User: The target is endodeoxyribonuclease RusA from Cellulosilyticum.

Target sequence: MAIRFTVPGEPKGKARPRVFNQGGKSHAMTPQDTLSYESLVKWVFTNTMEARKLQGEIEAKIVAMYPIPKAMTKKNRQLIDEGKLHPTKKPDLDNVAKIILDSLNKVAFDDDSQVTRLIVEKHFSDNPRVEVTLIERFEKK

Starting minibinder: DEFEEQARKAAESLRKIIKEKRKYYSPSQLISMLKQLRELFEARAKRTSSKDRRKKFERMIKVAEELLAEVEEAKKKQ

Folding the sequences together gives this model.
């Protein structure tokens, strides 16, 4: 059984608090930003899925769709359309995977230890989002 | 009755989530997110055979459209 859903908006990553002495220059997400994104992930799953909580081994695929920079050249835009050019900017994929899986803990599954295969990819898109696919394996016990 | 309460709570929680996100996201980012949510609910409303779930998704579409109008209005005033 495969469950697919989309978290709208630019990919976010699990943020860690950092101490800065530079007058509020930019930073990682605050704890409240993290809680807000996690709430959205939970909300989307809970309110758009008809699936029950997954109990078996899980393969998770997380595809992070990053916005295309407005100053992108026509050549680079064509490479994006052909699937040949990928984002090399933050958030890092490990942090994206962490916030998605943390958000689904106790919601889509009991513990993310059930995830035995994790696939995480970066792509550019005109429609920034995170696409999540969960494949439940109920092999013989 | 139980269905109406669940649908009302879901709509209320969406409004709270979007209100909180206004603190961290630009109007353009919020508009993009709300359009994606509307598309998601539209797809779910089409696919479900449940009359109750269809009504829930239709309520969510309406809430997304209301929030979208609010964010666009606020953007124009700035």
């Amino acid at each position: 059984m495969a469950i697919r859903f989309t978290v709208p908006g630019e990919p976010k990553g699990k943020a860690r608090p950092r101490v800065f002495n530079q007058g509020g220059k930019s930073h990682a997400m605050t704890p409240q930003d993290t809680l807000s994104y996690e709430s959205l992930v939970k909300w989307v799953f809970t309110n758009t899925m008809e699936a029950r909580k997954l109990q078996g081994e899980i393969e998770a695929k997380i595809v992070a769709m990053y916005p295309i920079p407005k100053a992108m050249t026509k050549k680079n835009r064509q490479l994006i359309d052909e699937g040949k050019l990928h984002p090399t900017k933050k958030p890092d994929l490990d942090n994206v995977a962490k916030i998605i899986l943390d958000s689904l803990n106790k919601v889509a599954f009991d513990d993310d230890s059930q995830v035995t295969r994790l696939i995480v990819e970066k792509h550019f898109s005109d429609n920034p989002r995170v696409e999540v696919t969960l494949i439940e394996r109920f092999e013989k016990k | 009755d139980e269905f109406e309460e669940q649908a009302r709570k879901a709509a209320e929680s969406l409004r709270k989530i979007i209100k909180e996100k206004r603190k961290y996201y630009s109007p353009s980012q919020l508009i993009s997110m709300l359009k994606q949510l509307r598309e998601l609910f539209e797809a779910r409303a089409k696919r479900t055979s449940s009359k109750d779930r269809r009504k829930k998704f239709e309520r969510m579409i309406k809430v997304a459209e209301e929030l979208l109008a609010e964010v666009e209005e606020a953007k124009k005033k700035q």

Reply: All structures and binding effects discussed here are inferred by computation, not observed in experiments.

User: What does Ala10→Asp do in the binder's first helix?

Reply: It is predicted to impair binding. Ala10 hydrogen-bonds through its backbone to target Trp43, and with Asp the complex cannot be modelled reliably. A charge may be unwelcome so close to that large aromatic ring.

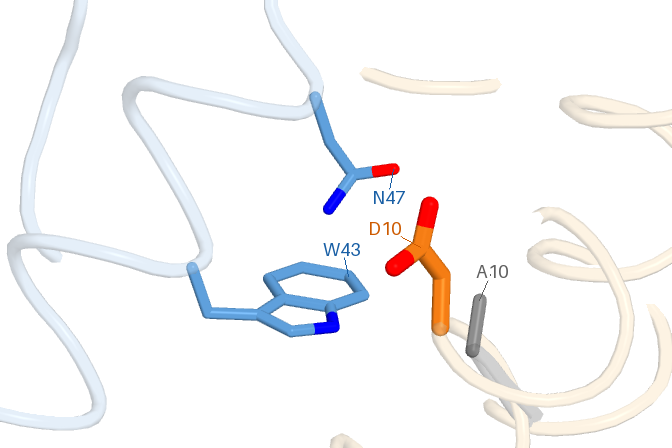
Ala10→Asp near target Trp43 and Asn47, with the old side chain gray, the new one orange and target residues blue. Each close-up shows one of several predicted models, with close polar atoms joined by dashes; some don't hold up in repeat predictions, and the text doesn't count them.

User: What about Arg44→Val, in the second helix?

Reply: This variant scores far below the starting design. Arg44 hydrogen-bonds to the backbone of target Arg4 and Thr48 and rests against Thr48. The Val side chain cannot make such bonds, which may be why no dependable binding arrangement emerges.

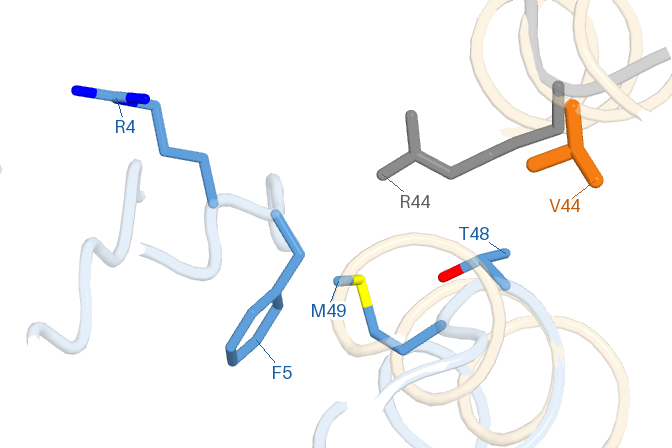
Arg44→Val laid onto the earlier design's pose, with target Arg4, Phe5, Thr48 and Met49.

User: And Arg44→Gln?

Reply: That mutation is predicted to improve binding, and the variant becomes the running best. Gln trades the old contacts for a hydrogen bond to the backbone of target Met49. Binder Arg47, Arg53 and Phe57 gather against Met49, while binder Leu40 and Phe41 leave target Thr48 and Arg53 stops resting on target Glu50. The shorter polar side chain seems to let this region settle around Met49.

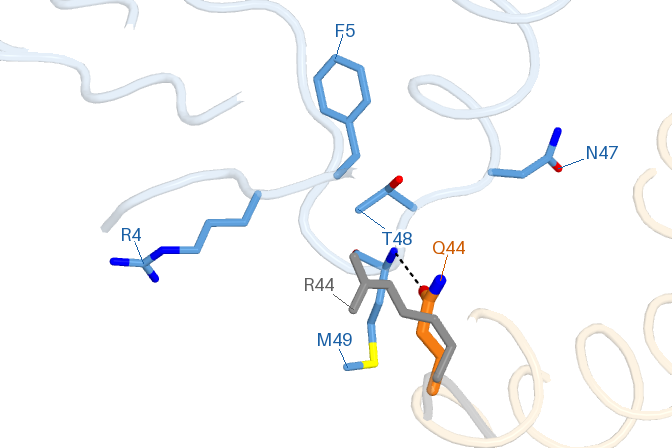
Arg44→Gln with target Arg4, Thr48 and Met49.

User: With Gln44 kept, how does Lys56→Val fare in the third helix?

Reply: It is expected to reduce affinity sharply. Lys56 hydrogen-bonds to target Asn47, and the Val variant has no trustworthy placement on the target. Val lacks both the reach and the donor group, and it is also a poorer helix former.

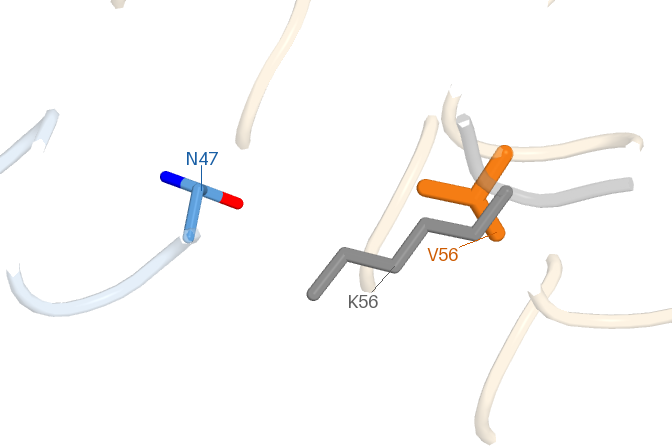
Lys56→Val beside target Asn47.

User: What happens with Phe41→Tyr in the second helix?

Reply: The variant scores below the running best. Phe41 lies against target Trp43; Tyr keeps that contact and also reaches target Asn47. The added contact does not explain the decline, though the hydroxyl may be costly to bury without a hydrogen-bond partner.

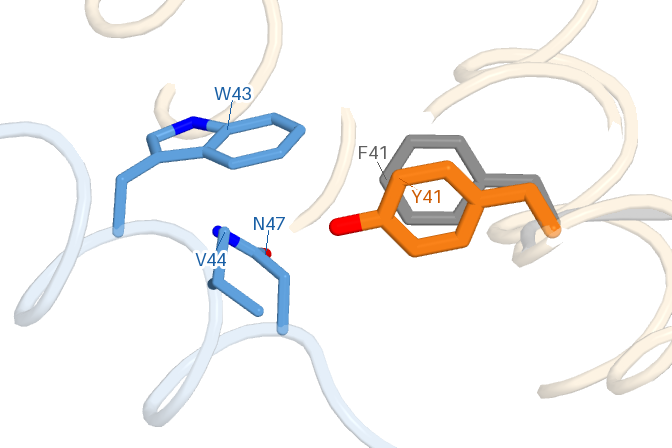
Phe41→Tyr with target Trp43, Val44 and Asn47.

User: How about Gln44→Leu?

Reply: It is predicted to be deleterious. Leu cannot reproduce the hydrogen bond from Gln44 to the backbone of target Met49, and the modelled complex becomes uncertain. Together with Val, this suggests that a nonpolar side chain is not enough here.

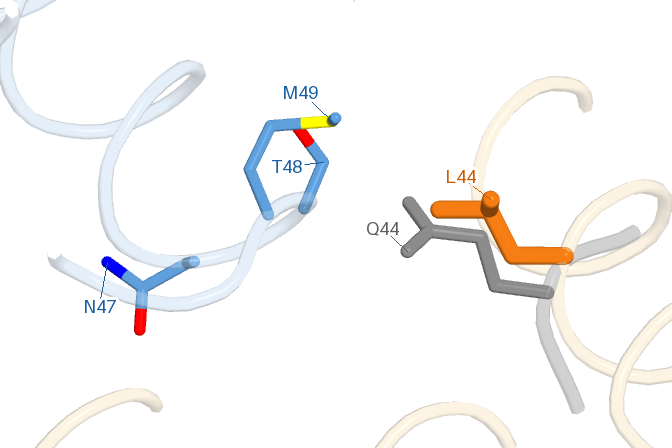
Gln44→Leu near target Asn47, Thr48 and Met49.

User: What is the effect of Leu14→Ala in the first helix?

Reply: Affinity is expected to fall. Both Leu and Ala contact target Trp43. Binder Leu37 now joins that ring and Gln29 bonds to target Glu10, while Arg53 leaves target Met49. Ala probably fills the space beside Trp43 less well, and may give the binder's own core less support.

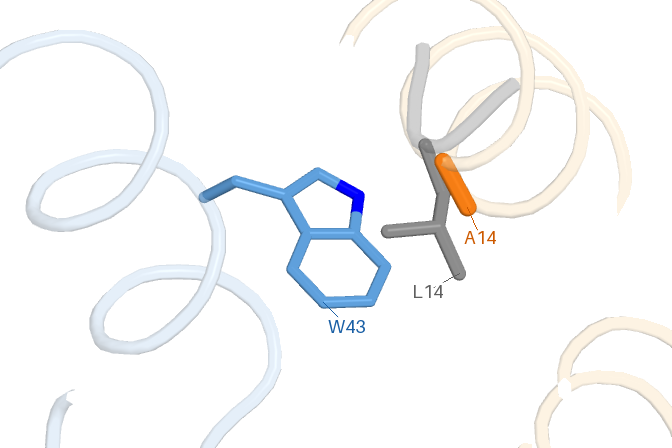
Leu14→Ala beside target Trp43.

User: And its neighbour, Ser13→Ile?

Reply: This mutation is predicted to impair binding. Ser13 only grazes target Trp43 in the running best, whereas Ile sits against it, so the contacts alone do not account for the result. Ser did hydrogen-bond to Trp43 in the starting design, and a small polar group may suit this spot better.

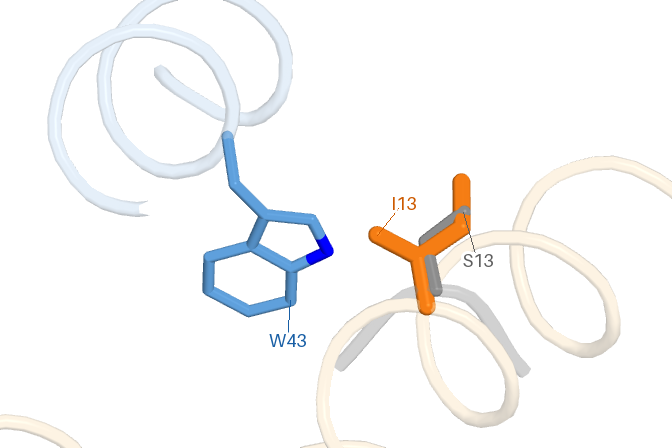
Ser13→Ile beside target Trp43.

User: What does Phe57→His do in the third helix?

Reply: It scores below the running best. Phe57 presses against target Met49, which His hardly reaches. Binder Gln44 also loses its hydrogen bond to Met49, and Arg53 its contact there. The larger, less polar ring apparently helps hold this cluster together.

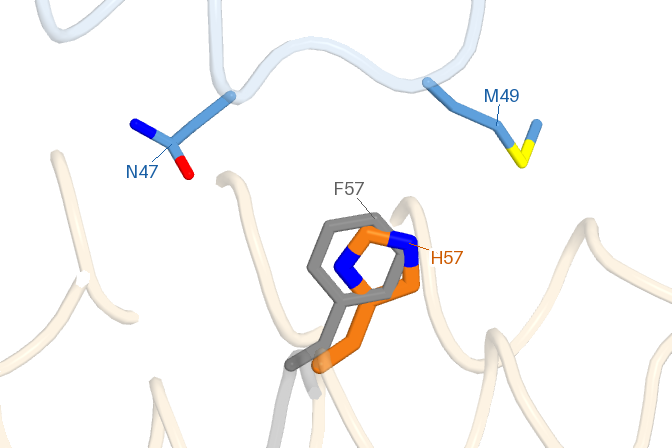
Phe57→His with target Asn47 and Met49.

User: How does Tyr25→Trp fare, in the loop after the first helix?

Reply: The prediction is that it is deleterious. Tyr25 rests on target Lys12, and Trp keeps that contact while adding target Gly9. Nothing in those contacts explains the drop, although the bulkier ring may fit this loop less comfortably.

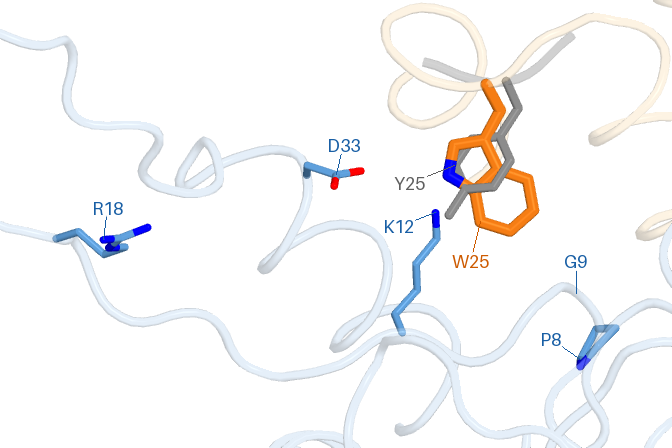
Tyr25→Trp with target Gly9, Lys12 and Asp33.

User: What about Gln36→His in the second helix?

Reply: It is expected to reduce affinity. Gln36 lies against target Pro8 and Asn127, and hydrogen-bonds to Asn127 and the backbone of Pro128. With His, the binder's position is unresolved. A rigid ring probably cannot match the geometry of the flexible Gln amide.

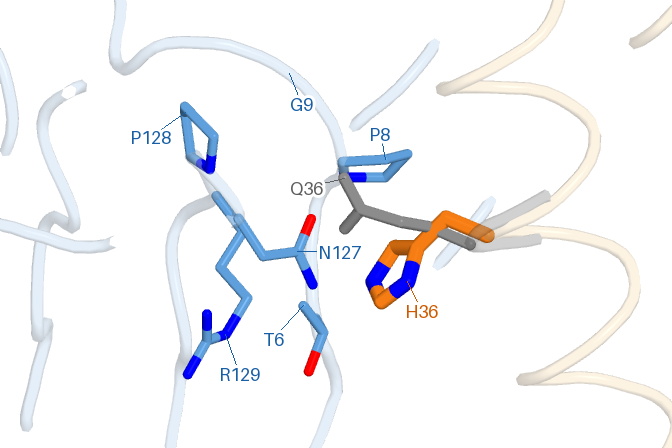
Gln36→His among target Pro8, Asn127 and Pro128.

User: And Tyr25→Phe?

Reply: This variant scores far below the running best. Where Tyr25 leans on target Lys12, Phe gives no credible model of the complex. Only the hydroxyl is removed, and Trp lacks it too, so that group may matter. No hydrogen bond from it to the target is evident, however, leaving the reason uncertain.

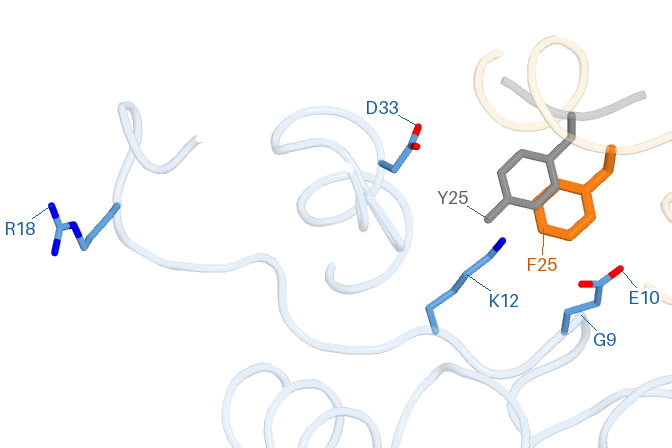
Tyr25→Phe near target Glu10, Lys12 and Asp33.

User: What does Gln36→Lys do?

Reply: It is predicted to impair binding severely. No reliable complex emerges to replace the Gln36 contacts with target Pro8, Asn127 and Pro128. Lys is charged and only donates hydrogen bonds, whereas Gln can both donate and accept. Taken with His, this points to a site suited to the neutral amide.

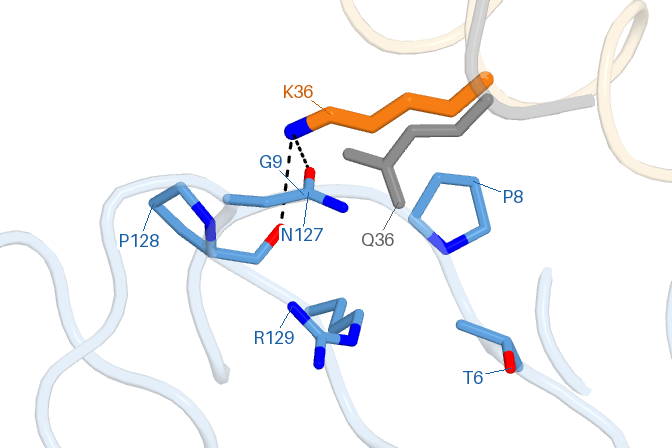
Gln36→Lys among target Pro8, Asn127 and Pro128.

User: How about Gln29→Glu, early in the second helix?

Reply: It is predicted to be neutral, so the running best keeps Gln. Gln29 only brushes target Glu10 in that design, and Glu puts a second negative charge close by. The repulsion seems to cost little, perhaps because water screens it.

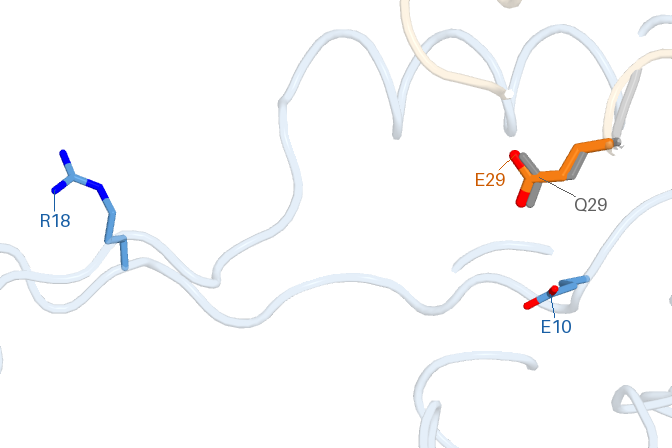
Gln29→Glu with target Glu10 and Arg18.

User: And Met33→Leu, one turn along?

Reply: It scores level with the running best, and Met stays. Met33 covers target Pro8 and Gly9, while Leu touches only Pro8. Nonpolar contact with the proline ring appears to be sufficient.

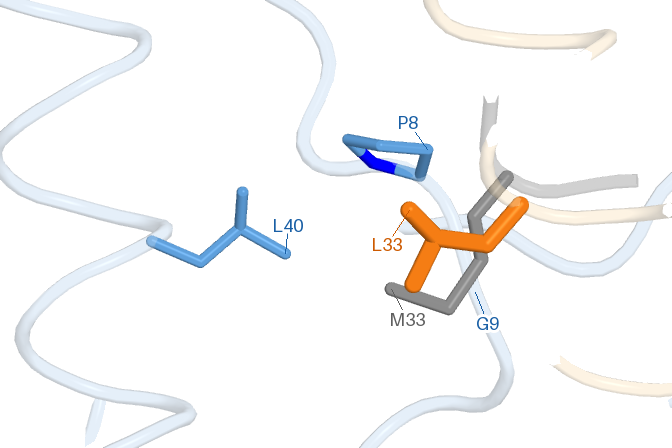
Met33→Leu with target Pro8, Gly9 and Leu40.

User: What happens with Glu20→Pro in the first helix?

Reply: It is expected to enhance affinity, and it joins Gln44 in the running best. Glu20 hydrogen-bonds to target Gln32, whereas Pro makes no lasting target contact. Elsewhere, binder Ser13 bonds to target Trp43, binder Gln29 bonds to target Glu10, and binder Tyr24 meets target Ser36, though the backbone bond from binder Ala10 to Trp43 is lost. Proline often bends a helix, so the benefit may come from repositioning other residues.

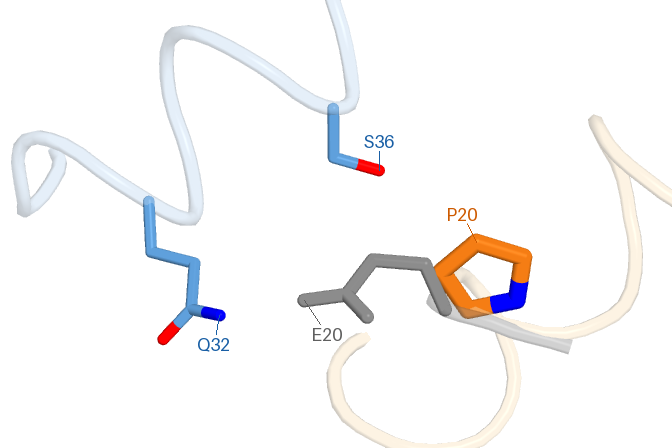
Glu20→Pro near target Gln32 and Ser36.

User: On that design, what does Arg53→Tyr do in the third helix?

Reply: It is predicted to be beneficial and is carried into the running best. Both Arg and Tyr contact target Met49, and the binder's own Thr48 now touches it too. Aromatic rings pair well with methionine, so Tyr plausibly offers a better surface than a flexible, charged side chain.

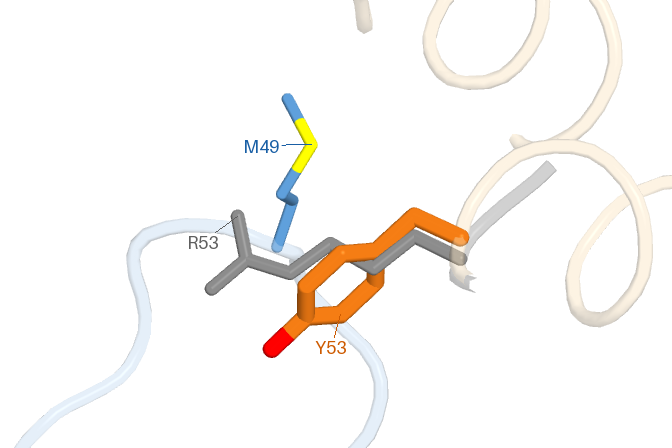
Arg53→Tyr beside target Met49.

User: How does Ile17→Val fare in the first helix?

Reply: Affinity is expected to drop steeply. Ile17 spans target Ser39, Leu40 and Trp43, but Val no longer reaches Trp43. Binder Ser13 loses its hydrogen bond to Trp43, and binder Lys21 loses its bonds to target Ser36. New contacts from binder Ala10 to Trp43 and binder Lys56 to target Asn47 do not compensate. Removing a single carbon seems to unsettle how the whole helix sits.

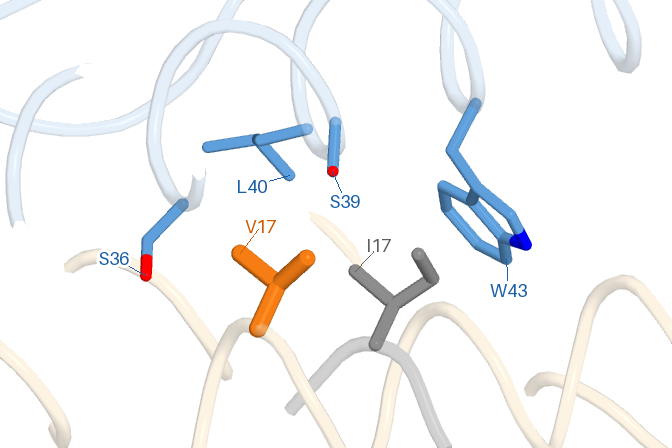
Ile17→Val with target Ser36, Ser39, Leu40 and Trp43.

User: What about Gln44→Asp?

Reply: It scores below the running best. Gln44 hydrogen-bonds to the backbone of target Met49, while Asp makes only marginal contact with that residue. Asp is shorter and, like Val and Leu, has no side-chain donor, which suggests that reach and hydrogen-bond donation both count.

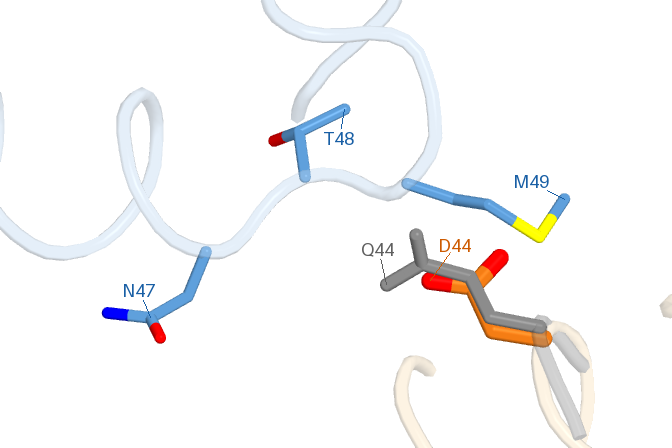
Gln44→Asp near target Asn47, Thr48 and Met49.

User: Which design comes out best overall?

Reply: The one carrying Glu20→Pro, Arg44→Gln and Arg53→Tyr. It scores far above the starting design, and its interface is modelled with confidence.

Final sequence: DEFEEQARKAAESLRKIIKPKRKYYSPSQLISMLKQLRELFEAQAKRTSSKDYRKKFERMIKVAEELLAEVEEAKKKQ

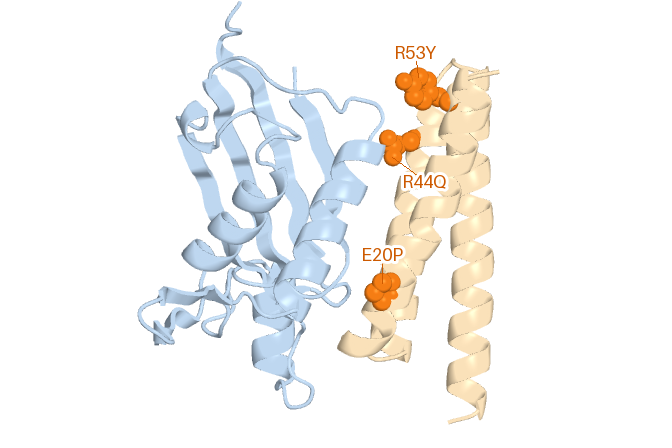
The whole final complex, with the target pale blue, the binder pale orange and side chains that differ from the start as orange spheres.

User: What does this target want from a binder?

Reply: The predictions favor close nonpolar contact around target Trp43 and Met49, supported by well-placed hydrogen bonds. Trp43 is surrounded by binder Leu14, Ile17, Phe41 and Met60, with the small Ser13 bonding to it. Shrinking position 14 or 17, putting Ile at 13 or Asp at 10, and adding a hydroxyl at 41 are all disfavored.

At target Met49, the models prefer aromatic rings, binder Tyr53 and Phe57, with Gln44 bonding to the target's backbone. His at 57 and nonpolar or acidic residues at 44 are best avoided. Nearby, binder Arg47 forms a salt bridge with target Glu50, and Lys56 is preferred to Val, even though it is not a steady contact in the final model.

Around target Pro8, binder Met33 and Leu37 supply nonpolar cover, and Gln36, favored over His and Lys, bonds to target Asn127 and Pro128. Binder Lys21 bonds to target Ser36 and Ser39, binder Tyr24 lies against target Gln32, Asp33 and Ser36, and position 25 favors Tyr over Phe or Trp beside target Lys12. Glu at 29 and Leu at 33 are tolerated, and Pro at 20 appears to help indirectly. Extra contact alone is no guide, since several bulkier side chains touch more of the target yet are predicted to impair binding.